The target is a bacterial FMN-binding domain-containing protein, possibly just one domain of it: MESRYQDGAYSADGWYGSLPSSIGVELTLEDDVITDVGVTTHATDPTSLDYQQRFADAVPEVVIGRPIDEVRVSELAGSSGTPDGFNDALDRIKNEASR

The starting binder is a nanobody (VHH) of 126 residues: EVQLVESGGGLVQPGGSLRLSCAASGFIFGYRIMSWVRQAPGKGLEWIGRILNPDHIKYNPSLKSLVTISRDNSKNTLYLQMNSLRAEDTATYYCARTRRRGFGGRYSDLGALEYWGQGTTVTVSS

The predicted pose of the binder on its target:
């Protein structure tokens, strides 16, 4: 089996919405698998911060142990918002990590 | 409080098999890479392998033919199956949780281990 991505730690901001809003995403890859993930909230208003924090708390369960190419959180959420920001950050990380 | 408790050690004849268990508590077990390590009497620590999930397991190449690592996340339990045991496999066997990386590095050796069990002793002798 040949990996598509370099093993290592990566970070990127992910952008969403018309303002736009953002979150920070950090993750580690080994053999194209996400082995750890963290999301940093960037919002300052209470409503947006609550949404970002709930996403940050939930995302490890959904992505850790999965191949990064199989993770599509925005499709699970069904709408724009924090999941779209997460997927934007994933795209940036995949571009950076590509061999 | 993080706790790791190994069990299943004992006396076994050469050529025999043994399955060790490691019961975990105090953390979300299924999200963590877990490792097995051993220490023969009078010797240094030897890394055996680590597991995140059934499709993501790494082994010490010199031990790969002897061991199989598995886990059951529903029971918070890590396993080490050992086969064709030899006198040189006599050791205390430890499970350990692999440290989360600080998102700026990789951990692939003994230095990446942060919580250790008390160990279970395996003696391979006639």
């Amino acid at each position: 089996m040949e990996s598509r991505y370099q093993d290592g730690a990566y970070s990127a901001d992910g952008w969403y919405g018309s303002l736009p809003s953002s979150i920070g995403v950090e993750l580690t890859l080994e053999d194209d698998v996400i082995t750890d993930v963290g999301v940093t909230t960037h919002a300052t208003d209470p409503t947006s911060l609550d949404y970002q924090q709930r996403f940050a708390d939930a995302v490890p369960e959904v992505v850790i142990g999965r191949p990064i190419d199989e993770v599509r959180v925005s499709e699970l959420a069904g709408s724009s918002g924090t999941p779209d920001g997460f997927n934007d950050a994933l795209d940036r990380i995949k571009n950076e990590a590509s061999r | 409080e993080v706790q790791l408790v190994e069990s299943g050690g004992g006396l076994v004849q050469p050529g025999g098999s043994l399955r060790l268990s490691c019961a975990a508590s105090g953390f979300i077990f299924g999200y963590r890479i877990m490792s097995w390590v051993r220490q023969a009497p009078g010797k240094g620590l030897e890394w055996i392998g680590r597991i995140l999930n059934p499709d993501h397991i790494k082994y010490n190449p010199s031990l790969k033919s002897l061991v199989t690592i598995s886990r059951d996340n529903s029971k918070n339990t890590l396993y080490l199956q050992m086969n064709s045991l030899r006198a040189e496999d006599t050791a205390t066997y430890y499970c350990a949780r692999t440290r989360r990386r600080g998102f700026g590095g990789r951990y692939s050796d003994l230095g990446a281990l942060e919580y250790w069990g008390q160990g279970t002793t395996v003696t391979v002798s006639s």

The site is an acidic face of the target. Its strands carry E26, T28, E30, V33, T35 and D36, a helix supplies P60 and E61, and loops add D7, D31, I64 and G65. The nanobody meets it with all three binding loops, CDR1, CDR2 and CDR3. Residues are numbered sequentially along each chain, without an antibody numbering scheme.

All structures and binding effects here are computed, and only experiments could confirm them.

## Candidate 1: G30->R and T98->N

Neither G30 in CDR1 nor T98 in CDR3 makes lasting contact with the target. What happens when the starting design takes both G30->R and T98->N?

Prediction: Computed binding goes up, and both swaps are carried forward. R30 forms a salt bridge with target E61, while N98 makes no steady contact. The pose shifts, and binder Y31 now also rests against target P60 and I64. The new charge pair is a plausible cause, though this candidate cannot separate the two swaps.

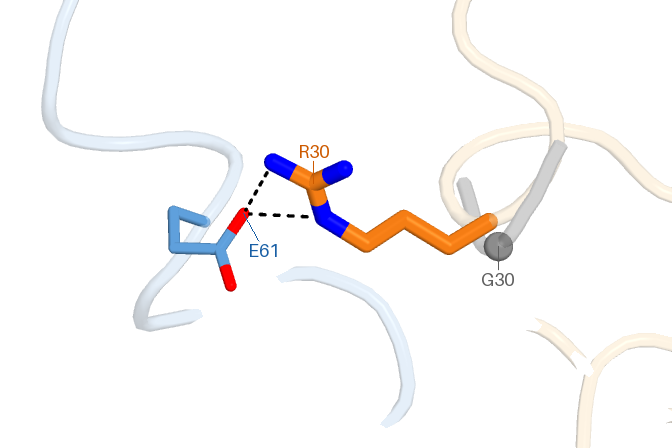
G30->R beside target E61, with the old residue in gray, the new one in orange and the target in blue. Only one of the repeated predictions is pictured each time, with dashes for its possible hydrogen bonds; the text goes by what most predictions agree on, which may be fewer bonds.

## Candidate 2: R50->T

In CDR2, R50 forms a salt bridge with target E30. How does R50->T affect the design?

Prediction: The swap is predicted to be very harmful, and R50 stays. The nanobody can no longer be placed reliably on the target. Threonine is short and uncharged, so it probably cannot replace arginine as a partner for E30.

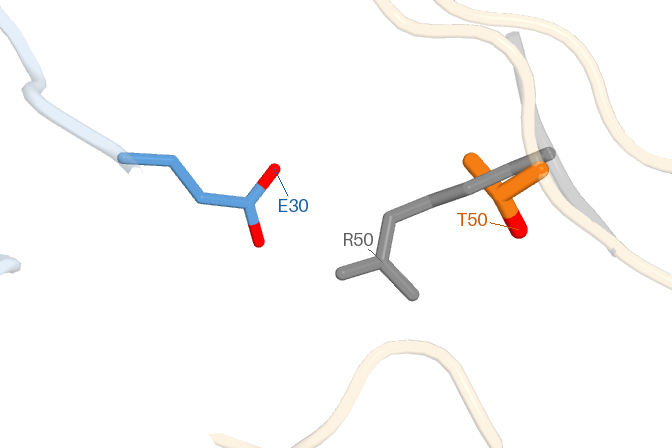
R50->T near target E30, with the variant overlaid on the earlier pose.

## Candidate 3: I33->D

I33 in CDR1 lies against target T35. What does I33->D do?

Prediction: Predicted affinity decreases, so I33 is kept. D33 finds no steady partner, and binder Y31 loses its hydrogen bond to target E61 and its contact with I64, although binder R101 picks up target T35. Aspartate likely suits the threonine's methyl group poorly, and it brings negative charge to an acidic surface.

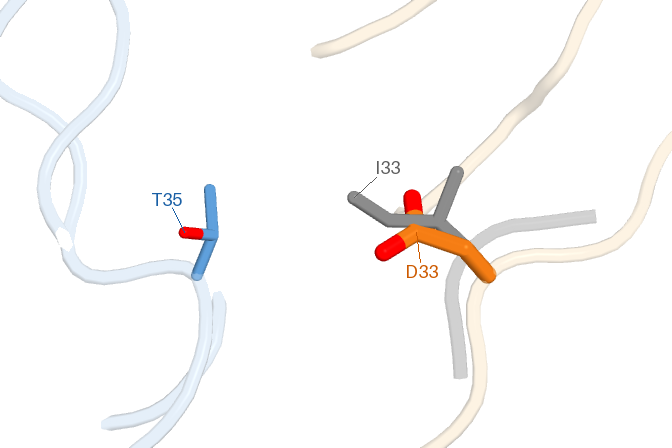
I33->D beside target T35.

## Candidate 4: L52->S and R106->H

L52 in CDR2 nestles against target T35 and I64, while R106 in CDR3 only grazes target D7. What follows from L52->S together with R106->H?

Prediction: Predicted binding is greatly reduced, and neither swap is kept. No dependable bound arrangement emerges. Losing leucine's nonpolar bulk seems the likelier cause, given how little R106 touches, but either swap could contribute.

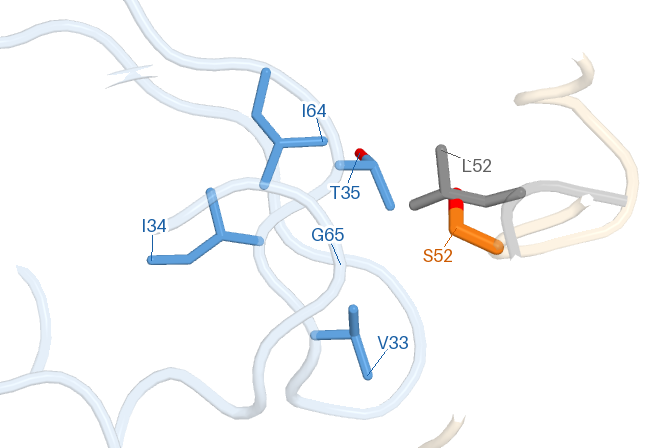
L52->S among target V33, I34, T35, I64 and G65.

## Candidate 5: N53->D

N53 in CDR2 hydrogen-bonds to the backbone of target G65. How does the design respond to N53->D?

Prediction: Computed binding goes down sharply, leaving the pose uncertain, and N53 remains. Aspartate has nearly the same shape as asparagine but lacks the amide group that can donate a hydrogen bond to a backbone carbonyl. That difference, or the added negative charge, may explain the drop.

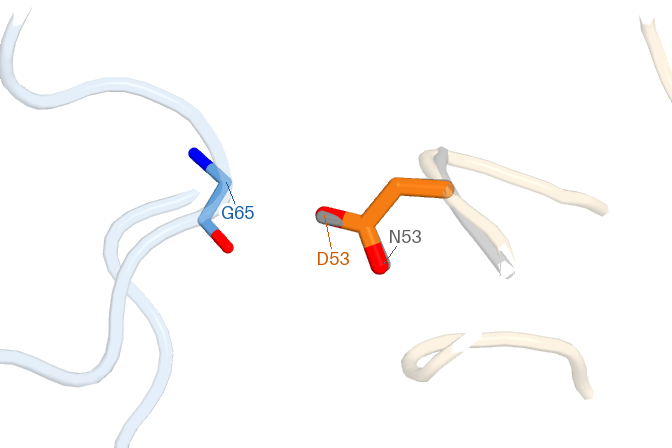
N53->D near target G65, with the variant superimposed on the earlier pose.

## Candidate 6: H56->Y

H56 in CDR2 hydrogen-bonds to target E30 and fits against E30, V33 and T35. What is the effect of H56->Y?

Prediction: The predicted effect is strongly negative, so histidine stays. The modelled complex is too uncertain to show new contacts. Tyrosine is longer and holds its polar group farther out, which may disturb the fit.

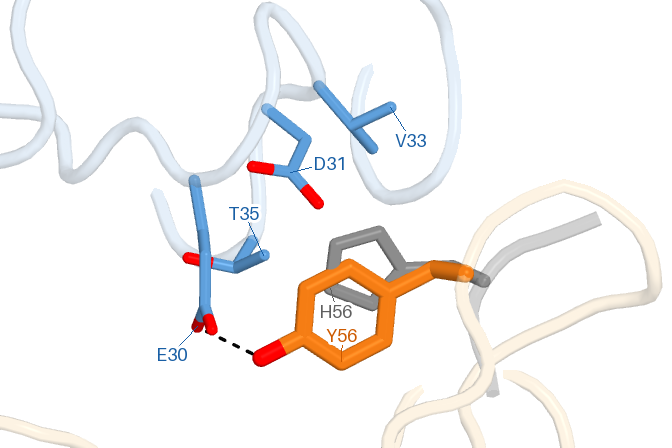
H56->Y with target E30, D31, V33 and T35.

## Candidate 7: L52->F and K58->V

Within CDR2, L52 contacts target T35 and I64, and K58 lies along target E30 while forming a salt bridge with D31. How do L52->F and K58->V fare together?

Prediction: Predicted affinity decreases steeply, with no trustworthy pose, and both swaps are dropped. Phenylalanine may crowd the space that leucine fills, and valine cannot form lysine's salt bridge. Their separate shares are unknown.

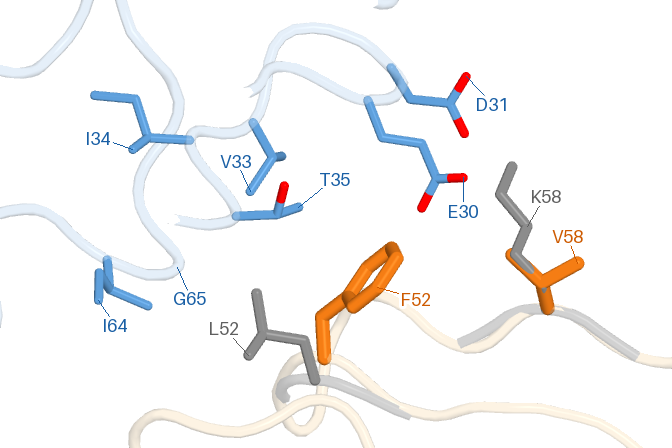
L52->F and K58->V overlaid on the earlier pose, near target residues including E30, D31, T35 and I64.

## Candidate 8: Y31->H

Y31 in CDR1 touches target P60, E61 and I64 and hydrogen-bonds to E61. What comes of Y31->H?

Prediction: Predicted binding is improved, making this the best design so far. H31 keeps the same partners and the hydrogen bond, so the contacts alone do not explain the gain. The smaller ring may sit more comfortably beside the helix.

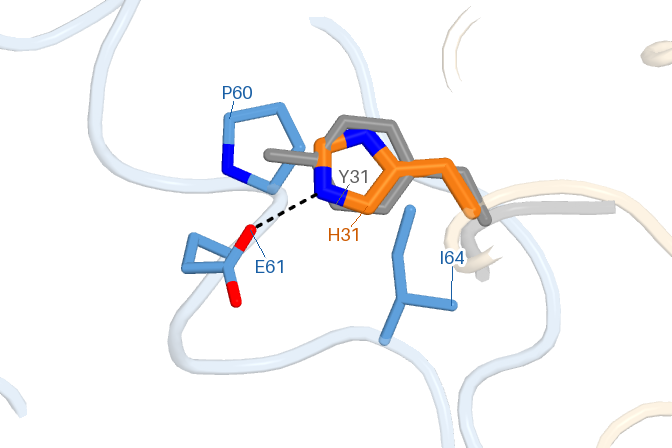
Y31->H beside target P60, E61 and I64.

## Candidate 9: L52->M

In the best design so far, L52 of CDR2 sits against target T35, I64 and G65. What does L52->M change?

Prediction: Computed binding goes down a long way, and L52 is retained. The variant finds no convincing placement. Methionine is also nonpolar, so leucine's compact, branched shape probably matters. That reading fits the serine and phenylalanine variants too, although each has a second swap.

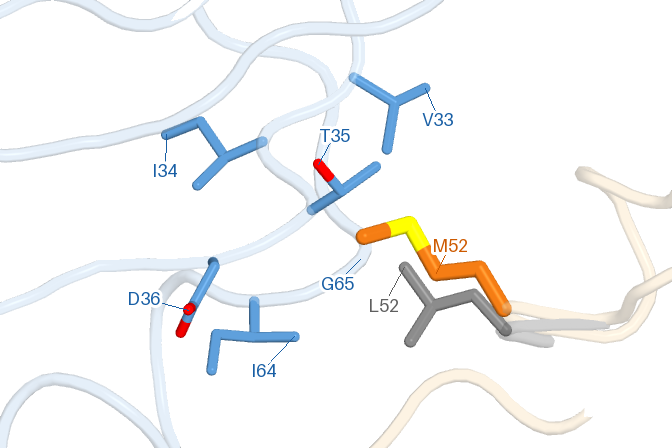
L52->M superimposed on the earlier pose, among target V33 to D36, I64 and G65.

## Candidate 10: R101->N

R101 in CDR3 makes only glancing contact with target E26 and D36. How does R101->N compare?

Prediction: Predicted binding is essentially unchanged, and the best design so far keeps R101. N101 makes a backbone hydrogen bond to target D36. The arginine side chain appears to contribute little in this version of the loop.

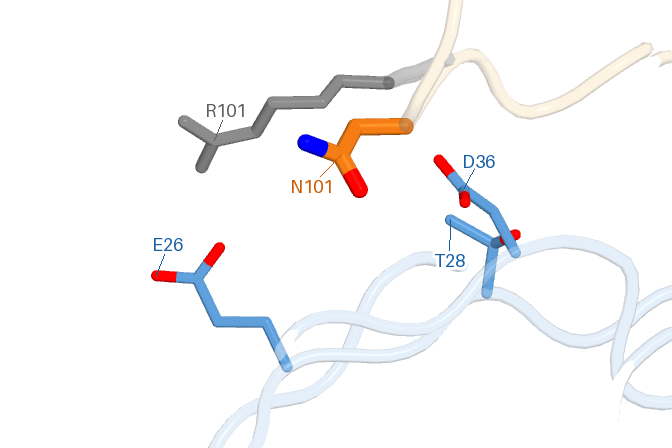
R101->N with target E26, T28 and D36.

## Candidate 11: G102->T

G102 in CDR3 just brushes target T28. What happens with G102->T?

Prediction: The swap is predicted to be helpful and is carried forward. T102 has only faint contact with target T28 and T35, which hardly accounts for the result. Threonine allows fewer backbone conformations than glycine, so it may steady the loop.

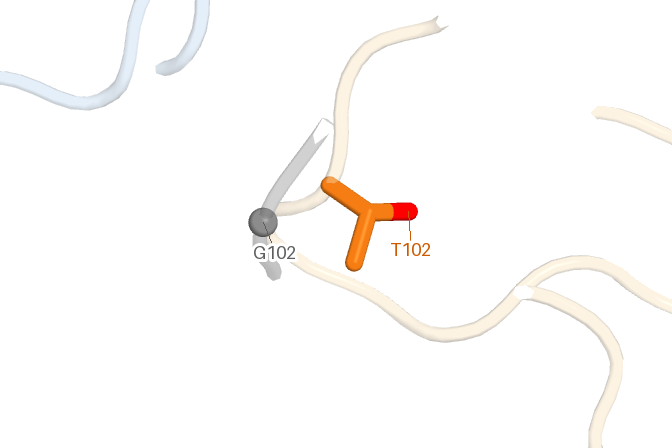
G102->T, with no target residue close enough to be drawn.

## Candidate 12: H56->Y

With H31 and T102 now in the binder, H56 still hydrogen-bonds to target E30 and contacts E30, V33 and T35. What does H56->Y do in this setting?

Prediction: Predicted affinity decreases greatly, and H56 stays. This time the contacts can be read, and Y56 keeps all of histidine's partners. Binder K58 shifts its packing from target E30 to D31, and binder F103 reaches target A9. These changes do not clearly explain so large a loss, but both tyrosine candidates suggest that the bigger ring fits poorly.

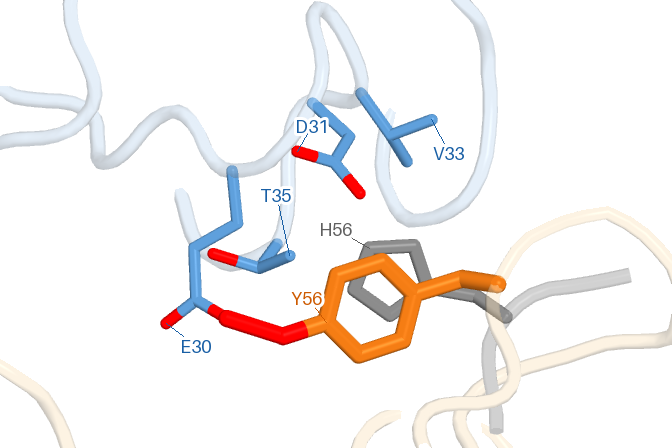
H56->Y among target E30, D31, V33 and T35.

## Candidate 13: G104->A

G104 in CDR3 uses its backbone to hydrogen-bond to target E30. What results from G104->A?

Prediction: The predicted effect is positive, and A104 joins the best design so far. The backbone bond persists, while neighbouring binder F103 gains contact with target A9 and T28. The added methyl group may favor a loop shape that seats this aromatic ring better.

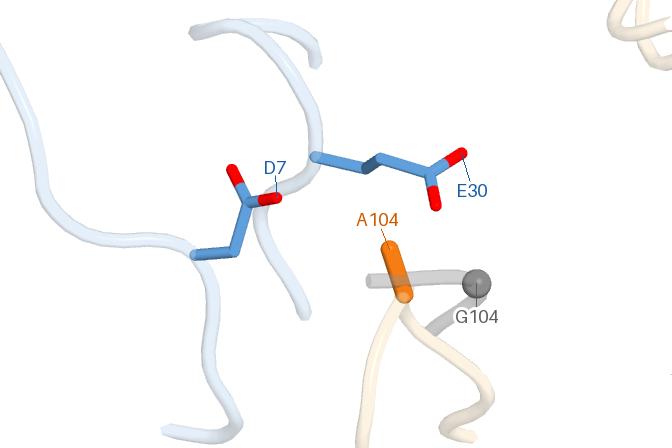
G104->A with target D7 and E30.

## Candidate 14: R30->E

R30 in CDR1 rests on target E61 and forms a salt bridge with it. How does R30->E play out?

Prediction: Predicted binding is sharply reduced, so R30 remains. E30 of the binder puts a negative charge close to target E61, and binder R101 loses its packing against target E26. Repulsion in place of attraction is the likely cause.

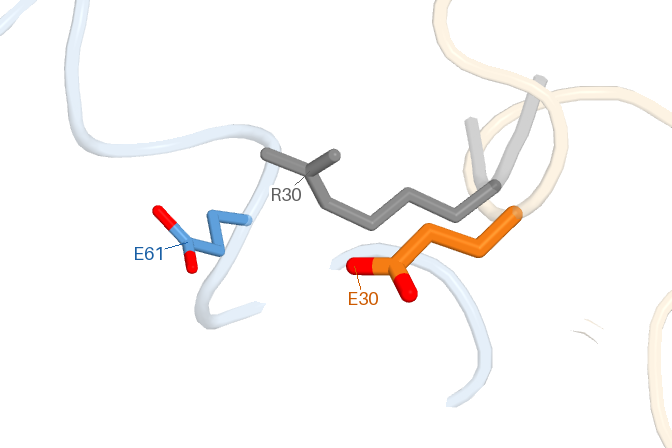
R30->E beside target E61.

## Candidate 15: K58->R and R100->K

K58 in CDR2 touches target E30 and pairs with D31. R100 in CDR3 lies against target D36, forms a salt bridge with it and hydrogen-bonds to the backbone of target V37. What do K58->R and R100->K do together?

Prediction: The pair is predicted to be very harmful and is not kept. R58 preserves the salt bridge to target D31 but loses contact with E30. K100 still touches target D36, without the salt bridge or the bond to V37. Both swaps conserve charge, so side-chain reach and shape probably matter, though neither can be blamed alone.

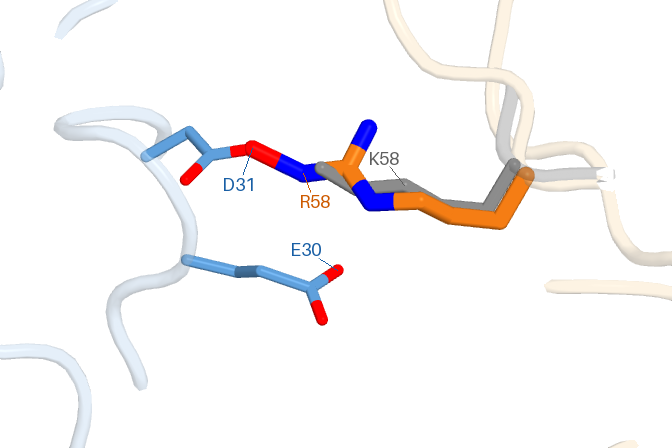
K58->R with target E30 and D31.

## Candidate 16: R101->Q

R101 in CDR3 now lies against target E26, forms a salt bridge with it and makes a backbone hydrogen bond to target D36. What is the effect of R101->Q?

Prediction: Computed binding goes down, and R101 is kept. Q101 touches target T28 instead of those partners, and binder F103 loses contact with target A9. Arginine is more engaged here than in candidate 10, which may explain why glutamine carries a cost while asparagine, on the earlier loop, is predicted to be harmless.

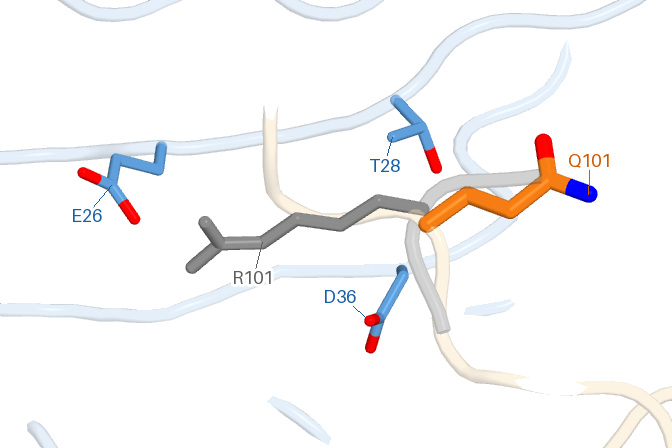
R101->Q near target E26, T28 and D36.

## The resulting design

The best design overall is candidate 13, which combines G30->R, Y31->H, T98->N, G102->T and G104->A. Its predicted binding is greatly improved over the start, and its interface is modelled with confidence.

Its sequence is: EVQLVESGGGLVQPGGSLRLSCAASGFIFRHRIMSWVRQAPGKGLEWIGRILNPDHIKYNPSLKSLVTISRDNSKNTLYLQMNSLRAEDTATYYCARNRRRTFAGRYSDLGALEYWGQGTTVTVSS

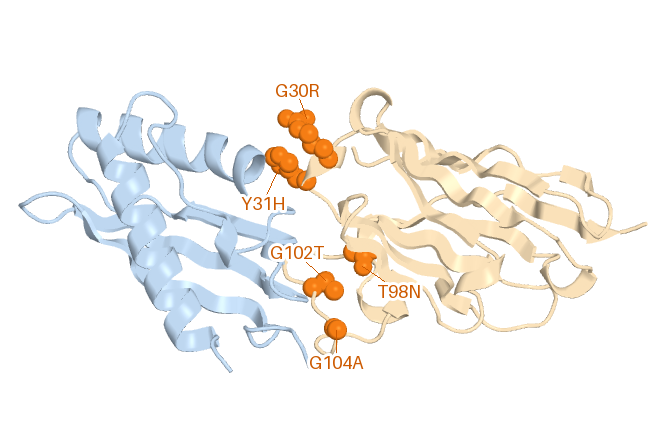
The whole final complex, with the target in pale blue, the binder in pale orange and the side chains that differ from the start as orange spheres.

The predictions favor a binder that meets this acidic surface with well-placed positive charges. Binder R30, R50, K58, R100 and R101 pair with target E61, E30, D31, D36 and E26, respectively. Charge alone seems insufficient, since the combined lysine and arginine exchange at 58 and 100 is strongly disfavored.

Around target T35 and I64, the predictions favor branched nonpolar side chains, binder I33 and L52. Compact hydrogen-bonding residues flank them: binder H31 for target E61, N53 for the target's G65 backbone, and H56 for target E30. In CDR3, threonine at 102 and alanine at 104 are preferred to glycine, on either side of F103, whose ring lies against target D7, G8, A9 and T28.

The predictions argue against acidic side chains at binder positions 30, 33 and 53, a short neutral one at 50, and tyrosine at 56. CDR2 calls for the most care, because every candidate that alters it, even by the mild swap L52->M, has much lower predicted affinity.